# Reading a nanobody interface on a helix-turn-helix protein

The target is a helix-turn-helix domain-containing protein from Paenibacillus: MNGTEFGAYLKQLRKRKGLTMMDVKDLCGISTPYMSQLETGYKGVLPSPEILRKLSAALGVTHIGMMIKAGHVTEDEVLTMRREHGIYD

The starting binder is a 126-residue nanobody: QVQLQESGGGLVAAGGSLRLSCAASGNTSSIFIMGWYRQAPGKERELVASITKFGVAKYADSVKGRFTISRDNAKNTVYLAMASLKPEDTAVYYCAAALPGGGARRLTRASEYNYWGQGTQVTVSS

The two are predicted to dock like this:
């Protein structure tokens, strides 16, 4: 996903859970100005894995799933790692 | 699958201090929020303090400035330091834990908490 698409994905998740940006801050500490920048895609910087760990926990999705959506890892890389460790799903 | 065990309750004189502890065991890796609720006789269970695994704390107005919640994620333990205790703080104090998910009110609503301890009595004499 590009930054605008990822931002829309975050906003959709938040809205579906009935959360305000203040609620996200209260759950995981991400500031409301930064959350707004992420949702609009205005920041040119990909959110770090640590930021995505906070967001995924607050928004009720898996960290690895959000990492894939943000482009930190590919689905193929995750499947390759699982095969190397004997995990077949 | 999570068990919570409180300790540290007891009898204390007004103006005194206590420190409650709550250790979580079992499948603790998914715990997002830990907190303390209290229930006085004839009253509903009310939030005292909660803290997320990211260190974001919330307090009831009645305890702000007197109580401090902290959390040791490595030990899966939450603490409540209670100072300047008043007779109205007398209650059974329950540890609670919540998993990821839920609505906007999860930090303050008891119904959003998945696991509960047995409770520890705190009695503040006048």

The site is mostly helical and includes the target's Lys17, Asp26, Leu27, Cys28, Lys54 and Ala57. The nanobody reaches it with three loops, CDR1, CDR2 and CDR3. Numbering runs sequentially along each chain, without an antibody scheme.

Every structure and outcome here is a computed prediction, not a measurement. All changes are to the binder, and each variant is built on and compared with the current lead, initially the starting nanobody.

## The contacts around the target's Leu27

What happens with Phe32 to Lys, Val56 to Ile and Leu107 to His, one change in each loop?

Result: The variant ranks worse and has no reliable pose. In the lead, Phe32 and Leu107 both pack against the target's Leu27, while Val56 meets its Asp26 and Cys28. Charged or polar groups plausibly make poor partners for a leucine, though no single change is isolated.

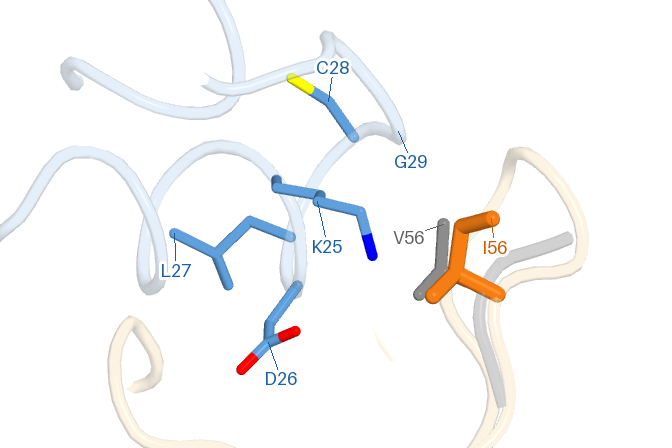
Val56 to Ile, overlaid on the lead's pose near the target's Asp26 and Cys28, with the old side chain gray, the new one orange and target residues blue. These views use one predicted model apiece and draw its polar contacts as dashes; the text goes by what most predictions agree on, which may be fewer bonds.

How does Lys58 to Asn in CDR2 fare alongside Pro100 to Val, Gly103 to Asn and Ala104 to Thr in CDR3?

Result: The ranking is about level, so the lead stays. Lys58's salt bridge to the target's Asp26 disappears, suggesting that it is dispensable in this combination. Position 100 shifts from grazing the target's Ala57 to grazing Lys17, and positions 103 and 104 lose their faint contacts.

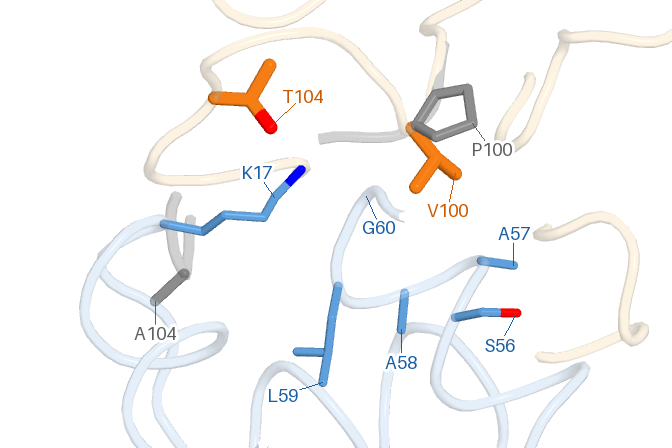
Ala104 to Thr and Pro100 to Val near the target's Lys17 and Ala57, with the old binder overlaid on the new pose.

What about Phe54 to His in CDR2, with Gly102 to Ser and Ala104 to Tyr in CDR3?

Result: This ranks worse, with no dependable placement. Phe54 normally lies against the target's Cys28, Arg53, Lys54 and Ala57. The long carbon stems of arginine and lysine can support a nonpolar ring, so polar histidine may fit less well. The two CDR3 positions only brush the target in the lead.

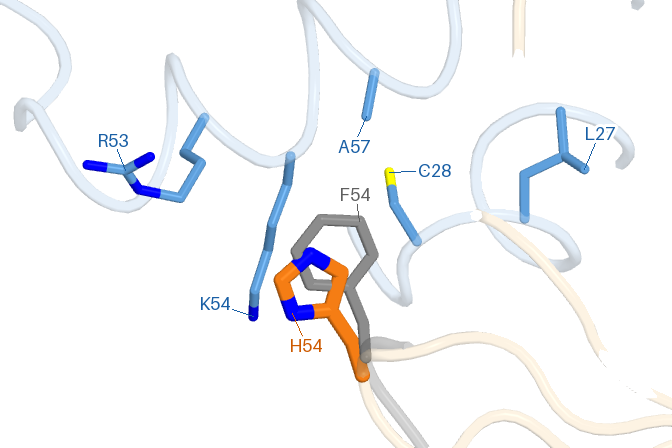
Phe54 to His, overlaid on the lead's pose beside the target's Cys28, Arg53, Lys54 and Ala57.

Where do Phe32 to Met and Ile33 to Tyr in CDR1, plus Gly101 to Ser and Gly102 to Arg, leave the design?

Result: It ranks worse, and its pose is uncertain. Phe32 spans the target's Leu27 and Ala57, and methionine keeps its oily character but not its flat shape. Tyrosine also adds bulk near Leu27, while replacing the glycines beside the target's Lys17 may restrict the loop.

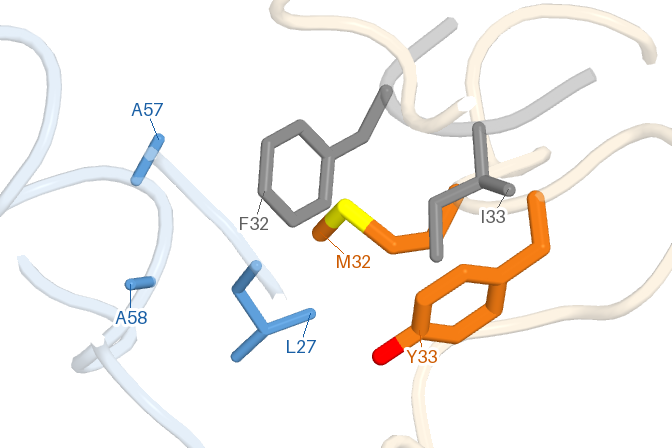
Phe32 to Met and Ile33 to Tyr beside the target's Leu27, Ala57 and Ala58.

## CDR2 and its neighbors

What follows from Val56 to Ile, now with Gly102 to Leu, Ala110 to Pro and Asn114 to Asp?

Result: The ranking hardly moves, and the lead is kept. Ile56 retains the packing on the target's Asp26 and Cys28 and also reaches Gly29. Leu102 loses glycine's light touch on Lys17, and positions 110 and 114 make no stable contact before or after. Isoleucine seems tolerated, which points to the other two changes in the first variant.

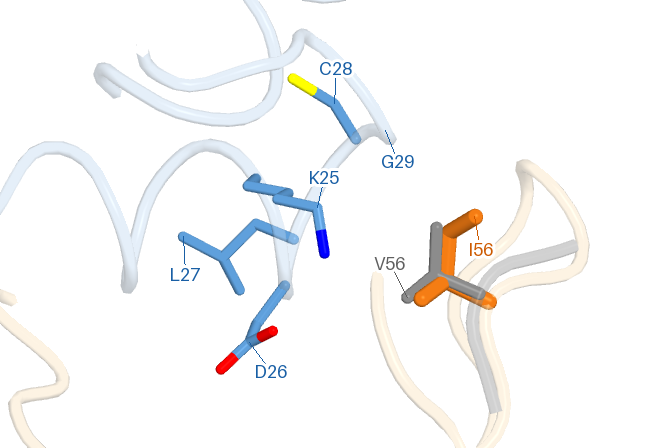
Val56 to Ile beside the target's Asp26, Cys28 and Gly29.

Suppose Thr52 to Arg, Phe54 to Leu and Val56 to Ser are combined with Ala104 to His?

Result: The combination ranks worse and cannot be placed confidently. Thr52 packs on the target's Leu27 and hydrogen-bonds to its backbone, a close fit that long arginine is unlikely to reproduce. Leu54 and Ser56 also offer less nonpolar surface to the target's Cys28.

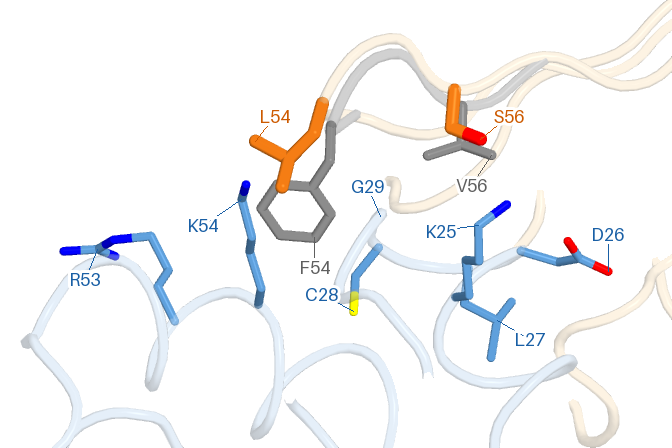
Phe54 to Leu and Val56 to Ser, overlaid on the lead's pose near the target's Asp26, Cys28 and Lys54.

How do Val56 to Asn, Lys58 to Thr and Gly102 to Tyr compare?

Result: They rank worse, leaving no trustworthy pose. Both Val56 and Lys58 contact the target's Asp26 in the lead. Since the salt bridge is lost without clear cost in the Asn58 variant, polar Asn56 or bulky Tyr102 may be the likelier cause.

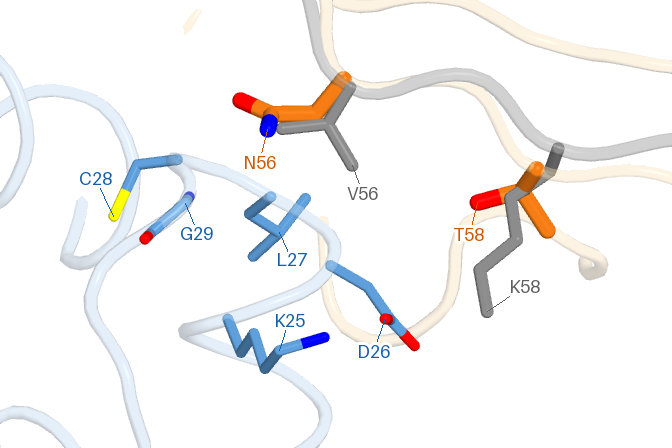
Val56 to Asn and Lys58 to Thr near the target's Asp26 and Cys28.

## The two phenylalanines

What comes of Phe32 to Leu, Phe54 to Trp, Ala104 to Lys and Leu107 to Ser?

Result: The variant ranks worse, with no settled pose. Of the two rings flanking the target's Ala57, one is removed and the other enlarged. Serine gives up leucine's nonpolar surface against the target's Leu27, and Lys104 puts a positive charge near its Lys17. Any of these could contribute.

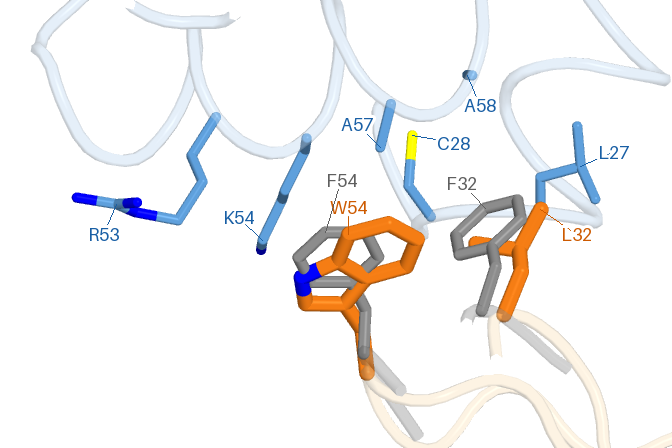
Phe54 to Trp and Phe32 to Leu near the target's Leu27, Cys28 and Ala57.

And Phe32 to Glu, Phe54 to Tyr, Val56 to Gly and Leu107 to Phe?

Result: This set also ranks worse, and no pose is convincing. All four original residues pack on the target's Asp26 to Cys28 stretch. Glutamate brings charge to that patch and glycine removes a side chain, so little can be concluded about the milder tyrosine and phenylalanine changes.

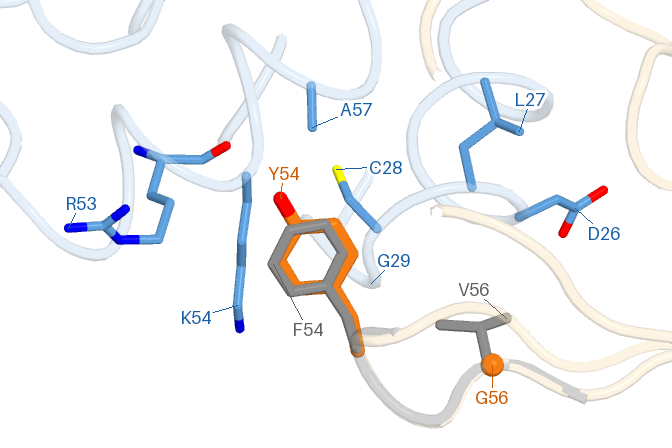
Phe54 to Tyr and Val56 to Gly, overlaid on the lead's pose near the target's Asp26, Cys28 and Ala57.

## CDR3 and the target's Lys17 to Asp23 stretch

What is the effect of Gly55 to Asp in CDR2, with Ala104 to Asn and Arg105 to Gly in CDR3?

Result: The variant ranks better and becomes the current lead, carrying all three changes forward. Position 55 still makes no stable contact. Asn104 grazes the target's Lys17 and Leu19, as alanine does, and Gly105 newly brushes Leu19 and Leu27. Unchanged Arg106, previously against the target's Leu27, gains a salt bridge to Asp23. Glycine may let the loop settle differently, but the credit belongs to the set.

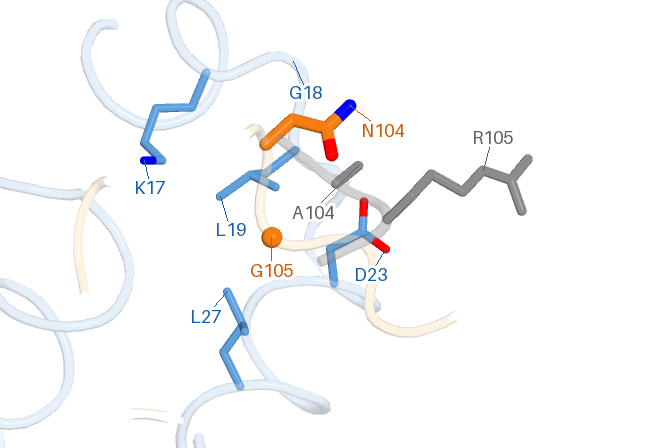
Ala104 to Asn and Arg105 to Gly near the target's Lys17, Leu19, Asp23 and Leu27.

How does this lead respond to Phe32 to Tyr, Gly103 to Asp and Arg106 to Phe?

Result: The variant ranks far worse and lacks a reliable pose. Phenylalanine cannot form Arg106's salt bridge, Tyr32 adds a hydroxyl near the target's nonpolar Leu27 and Ala57, and Asp103 replaces a flexible glycine near its Lys17.

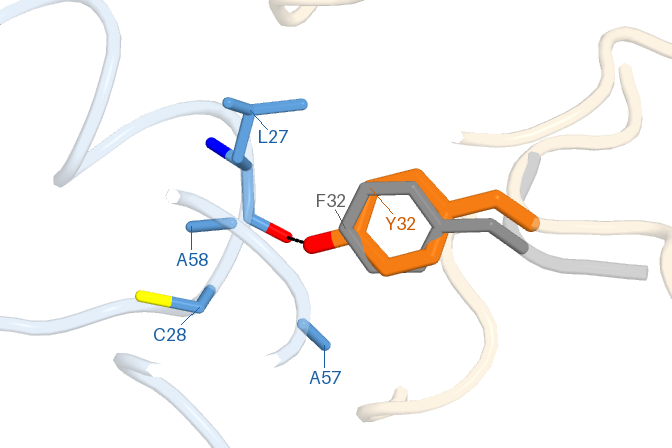
Phe32 to Tyr beside the target's Leu27 and Ala57.

What about Phe54 to Ile, Pro100 to Met and Arg106 to Lys?

Result: Again the design ranks far worse, with its placement unresolved. Isoleucine lacks the flat face that Phe54 presents to the target's Cys28, Lys54 and Ala57. Lysine keeps arginine's charge but has fewer hydrogen-bonding options, and losing proline may loosen CDR3.

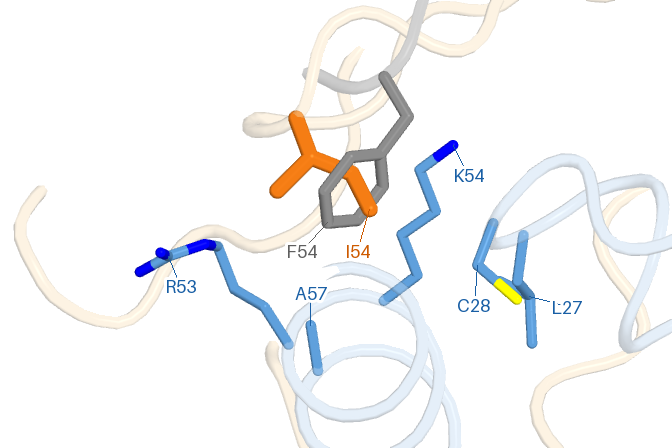
Phe54 to Ile beside the target's Cys28, Lys54 and Ala57.

How do Phe32 to Ala, Asn104 to Arg and Leu107 to Ser fare?

Result: Together they rank far worse and yield no credible pose. Two nonpolar side chains beside the target's Leu27 shrink at once, probably leaving it poorly covered. Arg104 may also repel the target's Lys17.

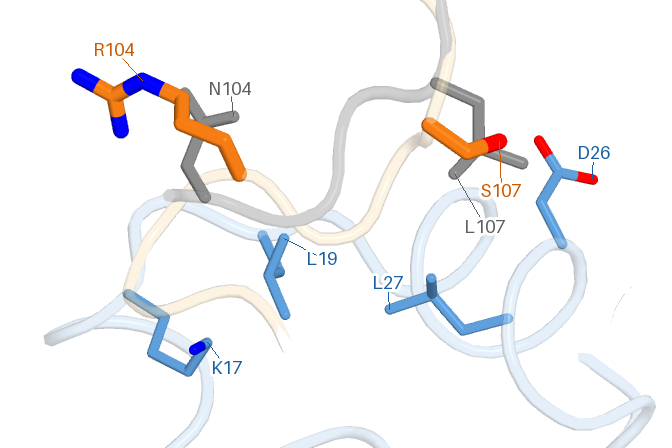
Asn104 to Arg and Leu107 to Ser, overlaid on the lead's pose near the target's Lys17, Asp26 and Leu27.

## The core and its surroundings

What happens with Ile33 to Trp, Phe54 to Arg and Lys58 to Arg?

Result: This variant ranks far worse, with no clear pose. Arg58 could in principle still pair with the target's Asp26, but Arg54 trades a packing ring for a positive charge near the target's Arg53 and Lys54. Ile33 has no stable contact in this lead, though tryptophan might crowd its neighbors.

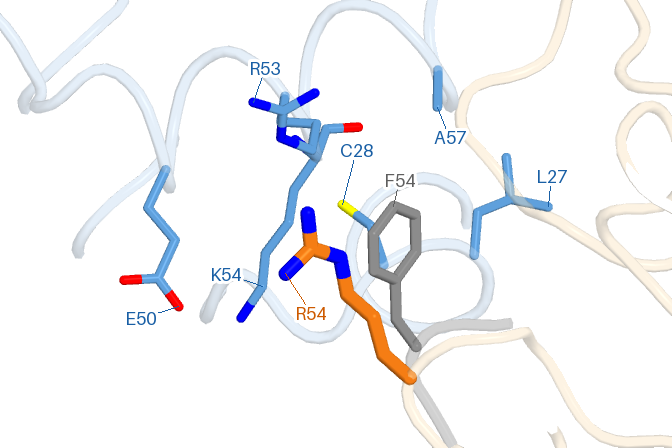
Phe54 to Arg, overlaid on the lead's pose near the target's Glu50, Arg53, Lys54 and Ala57.

What do Ile33 to Val, Lys53 to Ile, Ala98 to Leu and Ala110 to Pro produce?

Result: The variant ranks far better and takes over as the current lead with all four changes. Val33 just reaches the target's Leu27, position 53 loses its slight contact with Ala57, and positions 98 and 110 still have no stable contact. Elsewhere, Phe32 gains packing on the target's Ala58, Asn104 on Lys17 and Leu107 on Leu27, while Arg106 loses its salt bridge.

The changed residues' own contacts do not explain the gain, so they may act by reshaping the loops. Pro110 also appears in an earlier variant that ranks level, making it unlikely to be the whole explanation.

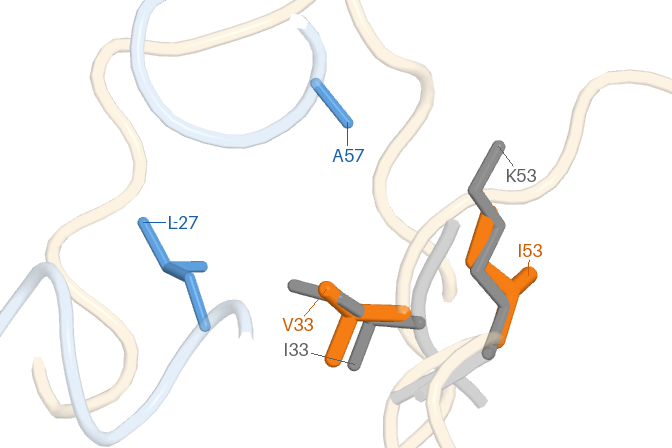
Ile33 to Val and Lys53 to Ile near the target's Leu27 and Ala57.

What follows from Val56 to Trp, Asn104 to Ile, Arg106 to Lys and Leu107 to Phe?

Result: The design ranks far worse and is modelled in a different pose. Trp56 leaves the target's Asp26 and Cys28 for a patch including Ile64, Met81 and His85. Ile104 moves to the target's Thr80 and Phe107 to its Met81. Arg106's hydrogen bond to the backbone of the target's Gly18 is gone, and Lys106 finds no stable partner. The larger rings may not fit the original site.

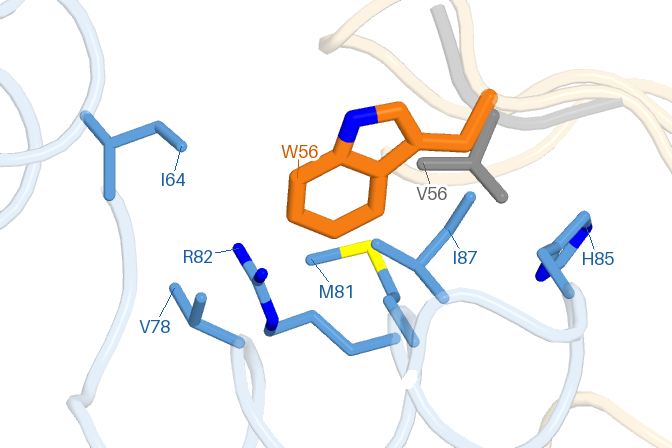
Val56 to Trp near the target's Ile64, Met81 and His85, with the old binder overlaid on the new pose.

## What this target wants from a binder

The best design overall carries Ile33 to Val, Lys53 to Ile, Gly55 to Asp, Ala98 to Leu, Ala104 to Asn, Arg105 to Gly and Ala110 to Pro. It ranks far better than the start, and its predicted interface is moderately confident.

Its sequence is: QVQLQESGGGLVAAGGSLRLSCAASGNTSSIFVMGWYRQAPGKERELVASITIFDVAKYADSVKGRFTISRDNAKNTVYLAMASLKPEDTAVYYCAALLPGGGNGRLTRPSEYNYWGQGTQVTVSS

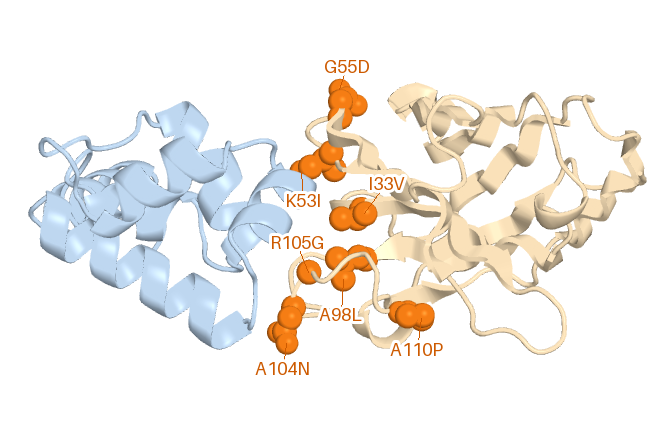
The final complex, with the target pale blue, the binder pale orange and side chains that differ from the start as orange spheres.

The predictions favor nonpolar cover for the target's Leu27, Cys28 and Ala57, supplied by the binder's Phe32, Phe54 and Leu107, with valine or isoleucine at 56. Thr52 adds a hydrogen bond to the backbone of the target's Leu27. At the edge, they favor modestly sized Asn104 against the target's Lys17 and Arg106 at its Gly18. The binder's Lys58 pairs with the target's Asp26, though neither salt bridge appears essential.

Every variant replacing Phe32, Phe54, Arg106 or Leu107 ranks worse, always with other changes present, so these preferences remain inferences. The predictions favor keeping that core, avoiding added charge or excess bulk within it, and exploring the surrounding positions that may shape the loops.